Nanobody design against a Zixibacteria RNase H type-1 domain

The target was an RNase H type-1 domain-containing protein from an unclassified member of the candidate division Zixibacteria, and the sequence used may be one domain of it. Its site was a largely hydrophobic surface formed by helices and neighbouring strands, with glutamates alongside. The binder was a 121-residue nanobody. All structures and binding outcomes here came from computation, and none was measured.

Target sequence: MECFFTSFIREKVSEDGKNALISFTIPDHGIVFRASFKGTVKEVEYAALLALLEFVELNPQLFKNKTLEIYSDSFTLVNQVNRRMYCSKDLEPFRNMALLMQKKIPYSLNLIPVTDNPAMQAIGIANA

Starting nanobody: QVQLQESGGGLVQAGGSLRLSCAASGRTDNIYSMGWFRQAPGTEREFVAAILWLVGVAYYADSVKGRFTISIDKAKNTVYLQMNSLKPEDTAVYYCAARSFDSGGNLYEYWGQGTQVTVSS

A model of the two together, with the target as the first chain:
């Protein structure tokens, strides 16, 4: 089952202080998720992944007996989670949680170009 | 390591509102997410709402979407559940639950004692 996620940092912070958008999509279920929040560039990328994984755990009947193929357009995040790259102390709790959840949710994490990521379309500029 | 204390339950007429609170204490620096679950007599405990502590992303069961709102106050280590447009079907014991970064594979490891919500017709 294919899952996609992405994040986007606004150049201009909105009036409520939120500077970031996250999105994930699960096309087989017609699921589109969007959220805004306040965070750093690196935290936003992990926030999108962890939001997807929490959604899967909260909706077990949708994902029963499924292996997830999760796609990200973040080279650094993909290689940190796959243990191919150093993960800084500030990001270790996020990376470690994604790995802990992998013990319960069978998933792979794969890199794709941003132009091929359907979660980027779900962000939508008008819905920022 | 984490202790959870619910408050705000009670008796309310259908169409009314209640606000539940859950204060966390102990090792609260490791909280990953907090949520609300409920259980009516003779049923399994069911998910109501959850919020990711770090980023403030909230999730709702379909049965409560648009009526219930979950929020956090990080300074007080407290999660709230605002329940509007209450129905008799919302009658249950409501449990606060928390998940930490070191929870050992359980989705929610820490649970409060529960607070009764009763909605009369």
């Amino acid at each position: 089952m294919e899952c996609f996620f992405t994040s986007f940092i606004r150049e201009k912070v909105s009036e409520d202080g939120k500077n970031a958008l996250i999105s994930f999509t699960i096309p087989d279920h017609g699921i589109v998720f969007r959220a805004s929040f306040k965070g750093t560039v690196k935290e936003v990328e992990y926030a999108a992944l962890l939001a997807l994984l929490e959604f899967v755990e909260l909706n077990p009947q949708l994902f029963k007996n499924k292996t997830l193929e999760i796609y990200s357009d973040s080279f650094t995040l993909v290689n940190q989670v796959n243990r191919r790259m150093y993960c800084s102390k500030d990001l270790e709790p996020f990376r470690n949680m994604a790995l802990l959840m992998q013990k319960k949710i069978p998933y792979s994490l794969n890199l794709i170009p941003v132009t091929d990521n359907p979660a980027m379309q779900a962000i939508g500029i008008a819905n920022a | 390591q984490v202790q959870l204390q619910e408050s705000g339950g009670g008796l309310v007429q259908a169409g009314g509102s209640l606000r539940l609170s859950c204060a966390a204490s102990g090792r609260t620096d490791n909280i990953y997410s907090m949520g609300w679950f409920r259980q009516a007599p003779g049923t399994e405990r069911e998910f109501v709402a959850a919020i990711l502590w770090l980023v403030g992303v909230a999730y709702y069961a379909d049965s409560v979407k648009g009526r219930f709102t979950i929020s956090i106050d990080k300074a007080k280590n407290t999660v709230y559940l605002q329940m509007n447009s209450l129905k008799p079907e919302d009658t249950a014991v409501y449990y606060c639950a928390a998940r930490s970064f070191d929870s050992g594979g359980n989705l929610y490891e820490y649970w409060g004692q529960g607070t009764q919500v009763t909605v009369s017709s």

Numbering runs sequentially along each chain and follows no antibody scheme. At the start, the nanobody's CDR2 covered the hydrophobic surface around target Phe33, Leu50 and Ala51, while CDR1 and CDR3 made polar contacts with target Glu54. Each design was built from the best one so far, the incumbent, and compared with it.

1. Mutating tryptophan 53 to leucine in CDR2 was predicted to weaken binding. The tryptophan had made no consistent contact with the target, yet the mutant could not be placed with confidence. The contacts did not explain this, though the large ring may have supported the shape of the loop. The starting design remained the incumbent.

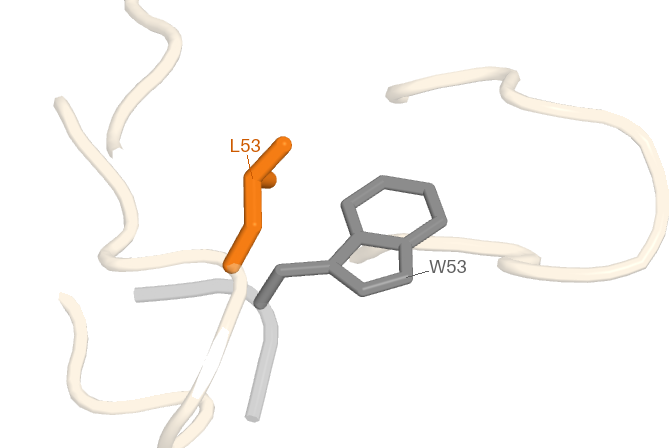
Tryptophan 53 to leucine, with no target residue near enough to draw; close-ups show the old side chain in gray, the new one in orange and target residues in blue. Here and below, any dashes link polar atoms that lie close in one sampled model; the description keeps to bonds found in a majority of the models.

2. Three CDR2 mutations, alanine 50 to threonine, valine 55 to leucine and tyrosine 59 to arginine, were together expected to hurt badly. Binder Ala50 had only grazed target Leu58, and binder Val55 had rested on target Ala47. Binder Tyr59 had lain against target Phe33, Ala51, Glu54 and Leu58, with a hydrogen bond to the Ala51 backbone. No reliable binding arrangement emerged. Tyr59 had the most contact to lose, but this design could not separate the mutations, and all were dropped.

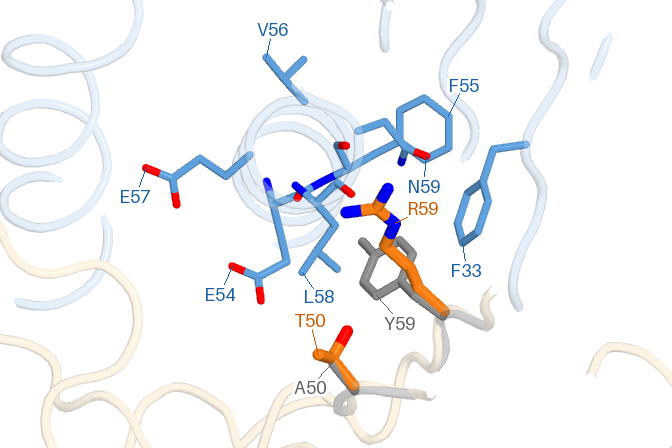
Tyrosine 59 to arginine and alanine 50 to threonine, laid onto the earlier design's pose near target Phe33, Glu54, Phe55 and Leu58.

3. With tyrosine 32 changed to leucine in CDR1, the nanobody was predicted to bind far more weakly. The tyrosine had leaned on target Leu50 and Met97, and without it the binding position became uncertain. Leucine is hydrophobic but shorter and branched, so the result suggested that this patch needed the reach or flat face of the ring. Tyr32 stayed.

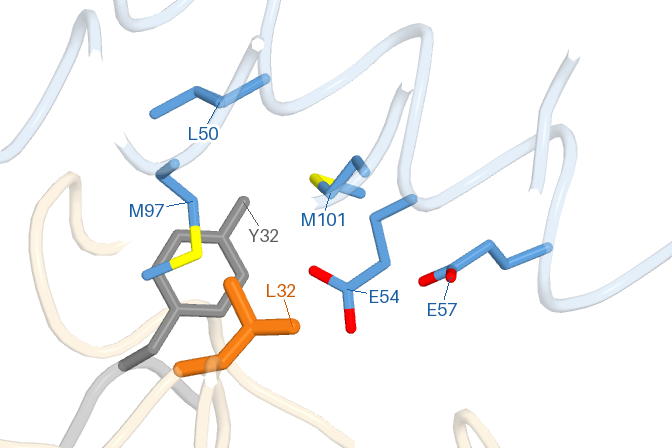
Tyrosine 32 to leucine, beside target Leu50, Glu54, Met97 and Met101.

4. Tyrosine 59 to phenylalanine in CDR2 left predicted binding about the same. The new ring kept the contacts with target Phe33, Ala51, Glu54 and Leu58 and also touched target Phe55. Lacking a hydroxyl, it lost the hydrogen bond to the Ala51 backbone. The ring therefore seemed to do most of the work, with the hydrogen bond either minor or offset by the added packing. The incumbent kept its tyrosine.

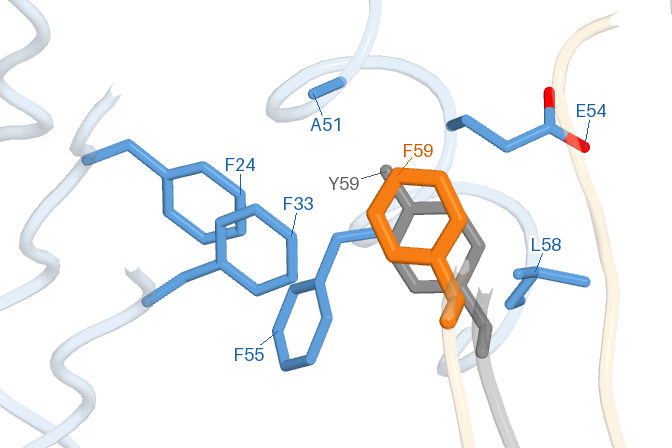
Tyrosine 59 to phenylalanine, among target Phe33, Ala51, Glu54, Phe55 and Leu58.

5. Tyrosine 59 to arginine, this time alone, was expected to hurt severely. The ring's fit against target Phe33, Ala51 and Leu58 gave way to a complex that could not be modelled reliably. Although target Glu54 offered an opposite charge, a flexible, charged side chain probably suited this mostly nonpolar spot poorly. The mutation was rejected, and it was enough by itself to account for the outcome of design 2.

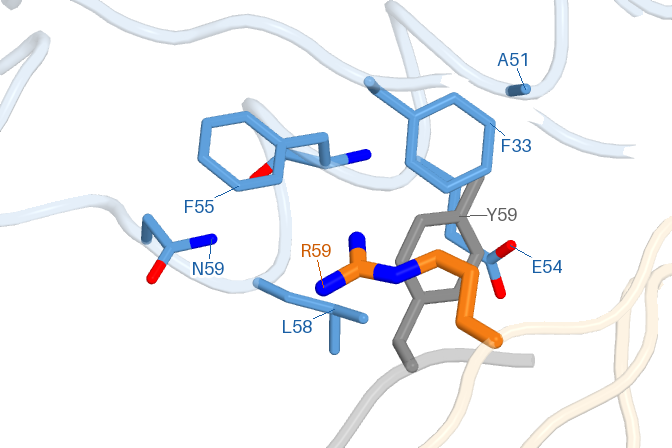
Tyrosine 59 to arginine, with target Phe33, Ala51, Glu54, Phe55 and Leu58.

6. A design carrying glycine 105 to threonine in CDR3 was predicted to bind more weakly. The glycine had only brushed target Lys104, and the mutant had no well-defined position on the target. So slight a contact explained little. Glycine allows backbone angles that a branched residue resists, which may have mattered in the loop as it then stood. The incumbent was unchanged.

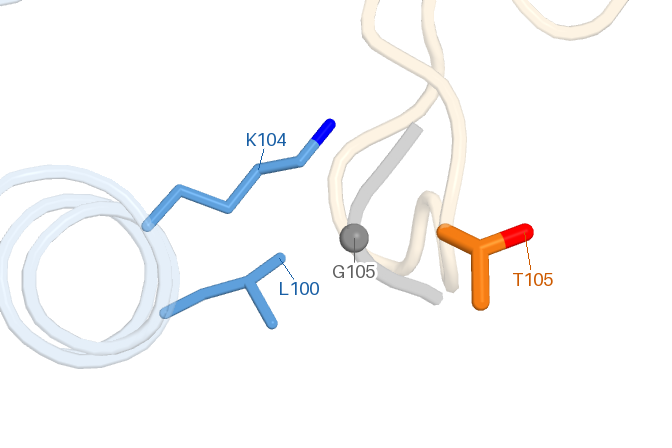
Glycine 105 to threonine, laid onto the earlier design's pose near target Leu100 and Lys104.

7. For tyrosine 32 to lysine in CDR1, the prediction was much weaker binding. The ring's contacts with target Leu50 and Met97 were not replaced by any dependable arrangement. Lysine has length, and target Glu54 and Glu57 were nearby, but it served no better than leucine. Both results pointed to a need for the aromatic side chain, and Tyr32 was retained.

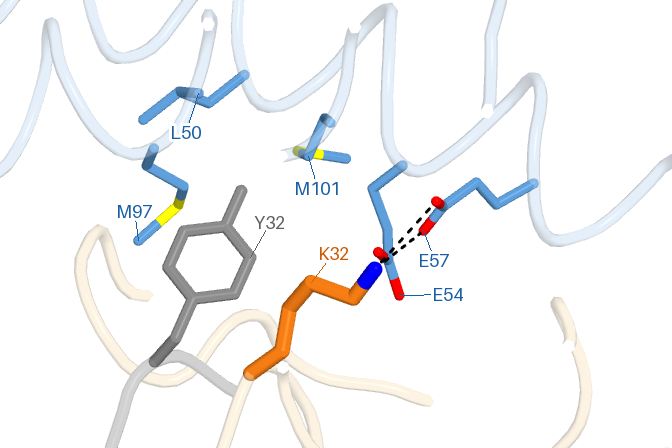
Tyrosine 32 to lysine, near target Leu50, Glu54, Glu57 and Met97.

8. Changing glycine 105 to arginine in CDR3 was expected to hurt. Where the glycine had skimmed target Lys104, the mutant gave no trustworthy view of the interface. Repulsion between positive charges was possible, but neutral threonine had also done worse, so a constraint on this loop's shape was the simpler inference. The mutation was not kept.

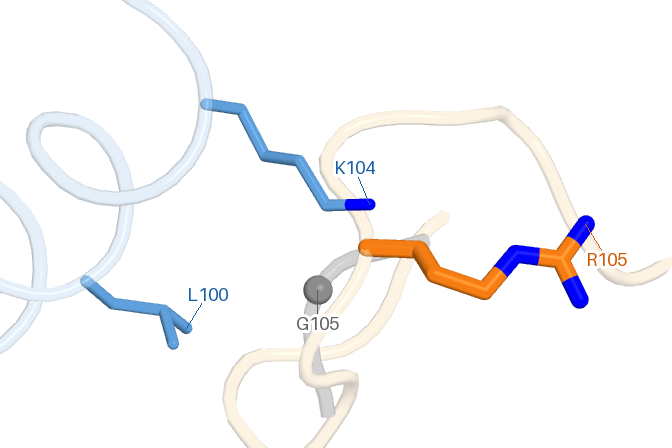
Glycine 105 to arginine, next to target Leu100 and Lys104.

9. Leucine 52 to proline in CDR2 was predicted to make binding far weaker. The leucine had nestled against target Leu50, Ala51 and Glu54 in the middle of the site, and the mutant found no settled placement. Proline has less reach, lacks a backbone amide hydrogen and restricts the chain, so it may have both removed packing and distorted CDR2. Leu52 stayed.

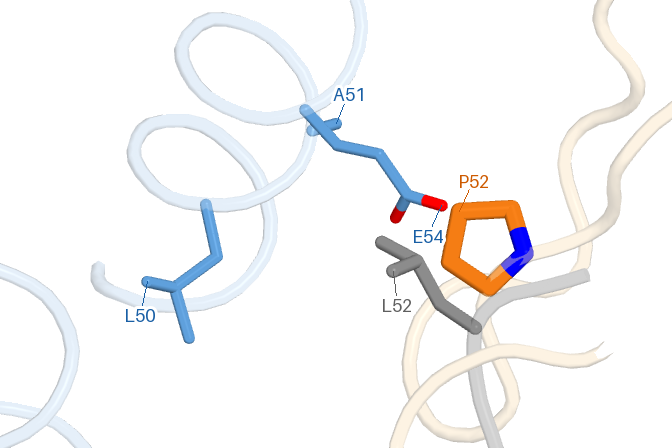
Leucine 52 to proline, facing target Leu50, Ala51 and Glu54.

10. With valine 57 mutated to isoleucine in CDR2, the nanobody was predicted to bind more tightly. The valine had touched Ile22 and Phe33 on the target's strands. Isoleucine kept both and reached target Ala35 and Phe37 as well. Its extra carbon probably filled spare hydrophobic space while preserving valine's branching near the backbone. Elsewhere, binder Val55 lost contact with target Ala47, and binder Arg99 with target Met101. This design became the incumbent.

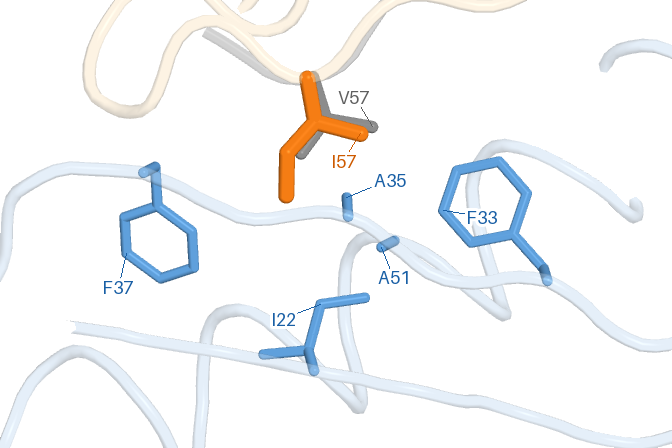
Valine 57 to isoleucine, with target Ile22, Phe33, Ala35, Phe37 and Ala51.

11. Glycine 105 to leucine in CDR3 was expected to hurt. In the new incumbent, the glycine made only glancing contact with target Glu57, Leu100 and Lys104. Leucine settled against target Lys103, but that added contact did not explain the decline. A cost to this version of the loop may again have outweighed any gain. The incumbent kept Ile57 and Gly105.

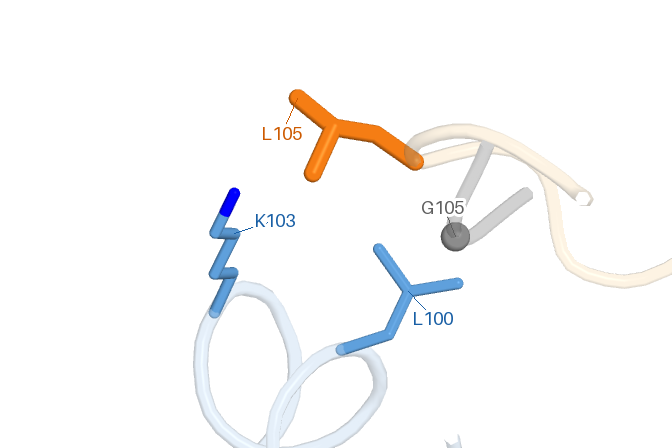
Glycine 105 to leucine, beside target Leu100 and Lys103.

12. A design combining valine 55 to tyrosine and tyrosine 59 to arginine in CDR2 with phenylalanine 101 to leucine in CDR3 was predicted to bind much more weakly. Binder Val55 had met target Phe37, and binder Phe101 had covered target Pro93, Phe94 and Met97. Binder Tyr59 had held its place around target Phe33, Ala51 and Leu58. The mutant's placement was unresolved. Since Arg59 alone had been very damaging, little could be inferred about the other two mutations. None was carried forward.

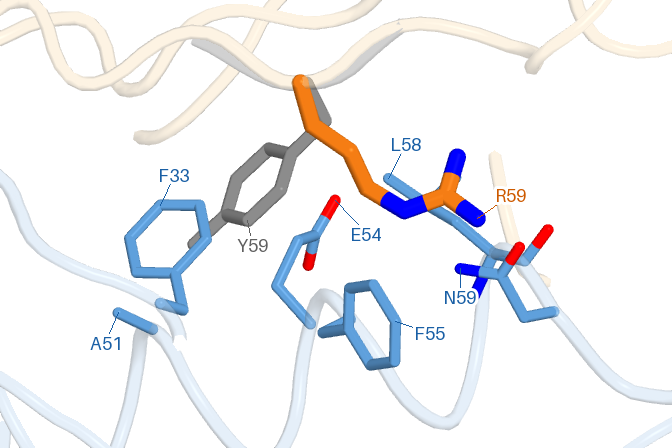
Tyrosine 59 to arginine, laid onto the earlier design's pose among target Phe33, Ala51, Glu54, Phe55 and Leu58.

13. Serine 33 to glutamate in CDR1, with arginine 99 to tyrosine and glycine 105 to tryptophan in CDR3, was expected to hurt greatly. Binder Ser33 had lightly touched target Glu54, binder Arg99 had formed salt bridges with target Glu54 and Glu57, and Gly105 had lain at the rim. No convincing complex resulted. The design removed a positive charge from an acidic patch, added a negative one and put a bulky ring in the loop. Any of these could have contributed, and all were discarded.

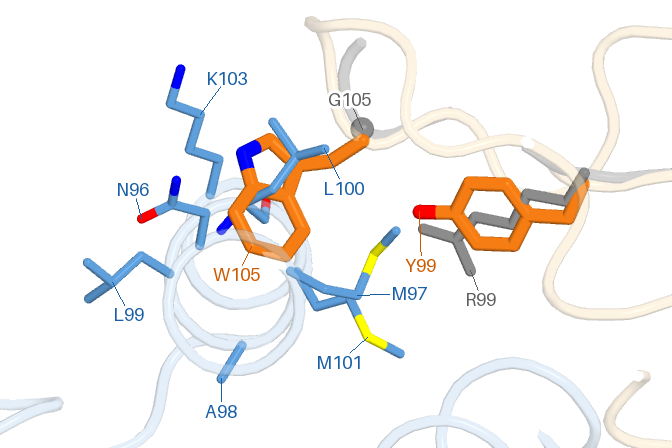
Arginine 99 to tyrosine and glycine 105 to tryptophan, laid onto the earlier design's pose near target Met97, Leu100, Met101 and Lys103.

14. Serine 33 to arginine in CDR1 was predicted to weaken binding sharply. The serine had sat just within reach of target Glu54, while the arginine mutant could not be positioned with any certainty. An opposite charge looked suitable, but binder Arg99 already paired with that glutamate. A second long, positive side chain probably crowded the space. Ser33 was kept.

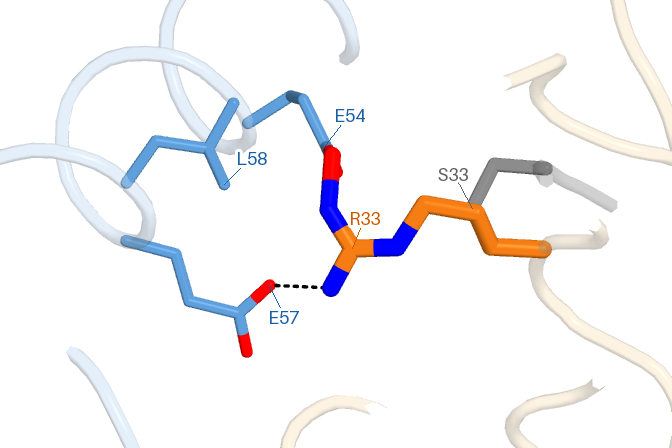
Serine 33 to arginine, near target Glu54, Glu57 and Leu58.

15. After tyrosine 108 was mutated to asparagine in CDR3, the nanobody was predicted to bind far more tightly. The tyrosine had hydrogen-bonded to target Glu54, whereas the asparagine made no lasting contact with the target. The new contacts appeared at binder Tyr32, which now lay against target Glu54 and hydrogen-bonded to the backbone of target Leu50 and Glu54. Removing the bulky ring may have let the nanobody seat itself better, at the price of a dispensable hydrogen bond. This design, carrying Ile57 and Asn108, became the incumbent.

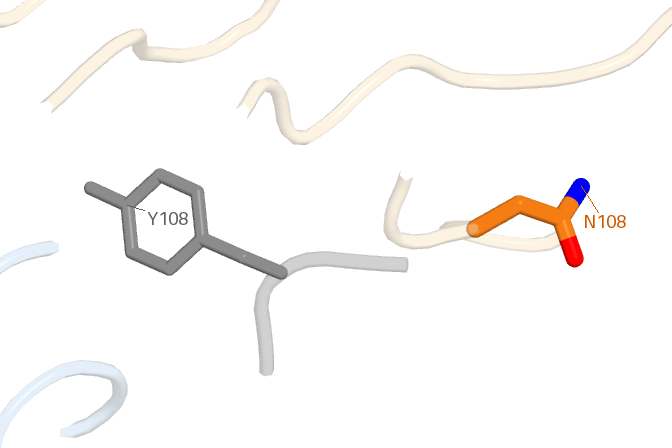
Tyrosine 108 to asparagine, with the old binder laid onto the new pose and no target residue near enough to draw.

16. Three CDR3 mutations, arginine 99 to lysine, phenylalanine 101 to threonine and glycine 105 to threonine, were together expected to help. Binder Lys99 kept the arginine's salt bridge with target Glu54 and also lay along target Glu57. Binder Thr101 touched only target Leu100, where the phenylalanine had also reached Met97 and Met101. Binder Thr105 made a backbone hydrogen bond to target Lys103, which the glycine had merely grazed. Elsewhere, binder Tyr32 gained packing against target Leu50 but lost its hydrogen bond to the Glu54 backbone. Binder Leu107 reached target Leu100, and binder Glu109 came near the like charge of target Glu57. No single mutation could be credited. Thr105 alone had been unfavorable in design 6, so its effect probably depended on the surrounding residues. All three were kept.

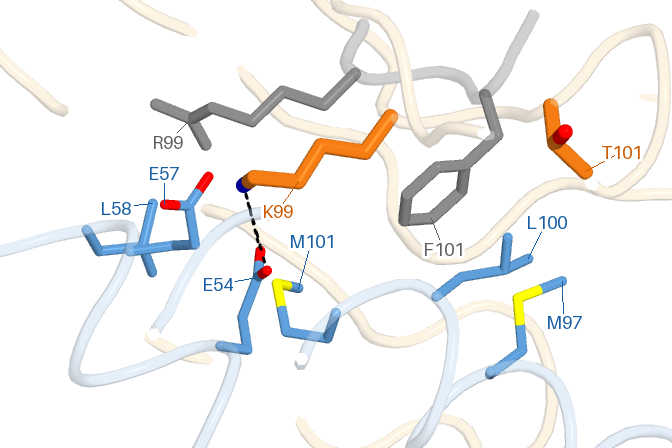
Arginine 99 to lysine and phenylalanine 101 to threonine, with target Glu54, Glu57, Met97, Leu100 and Met101.

Design 16 was the best overall. It carried Ile57, Lys99, Thr101, Thr105 and Asn108, had a confidently modelled interface, and was predicted to bind far more tightly than the starting nanobody.

Final nanobody: QVQLQESGGGLVQAGGSLRLSCAASGRTDNIYSMGWFRQAPGTEREFVAAILWLVGIAYYADSVKGRFTISIDKAKNTVYLQMNSLKPEDTAVYYCAAKSTDSGTNLNEYWGQGTQVTVSS

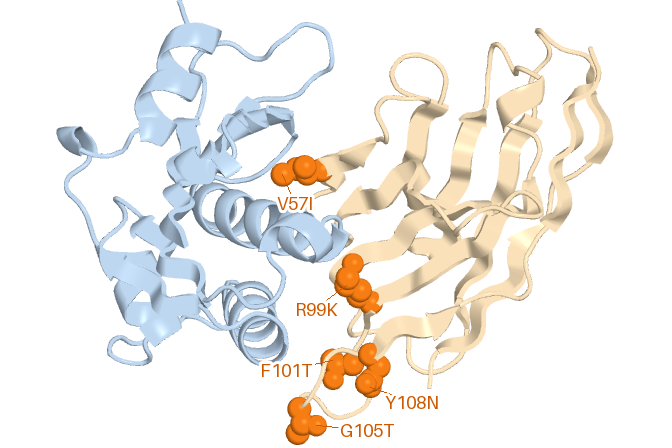
The whole final complex, with the target in pale blue, the binder in pale orange and side chains that differ from the start as orange spheres.

For this target, the predictions favored a hydrophobic CDR2 flanked by aromatic rings. Binder position 59 needed a ring, tyrosine or phenylalanine, against target Phe33, Ala51 and Leu58. Binder position 32 did best as tyrosine, against target Leu50 and Met97. Between them, binder Leu52 sat on the helix, and isoleucine at binder position 57 covered the strands more fully than valine. At target Glu54, the favored arrangement was a small serine at binder position 33 and a positive residue at 99. In CDR3, asparagine was strongly preferred to tyrosine at 108, and threonines at 101 and 105 were favored only as part of a set with Lys99.

The predictions argued against arginine at binder position 33 or 59, leucine or lysine at 32, proline at 52 and isolated replacements of Gly105. They also favored keeping binder Trp53, even though it made no consistent contact with the target.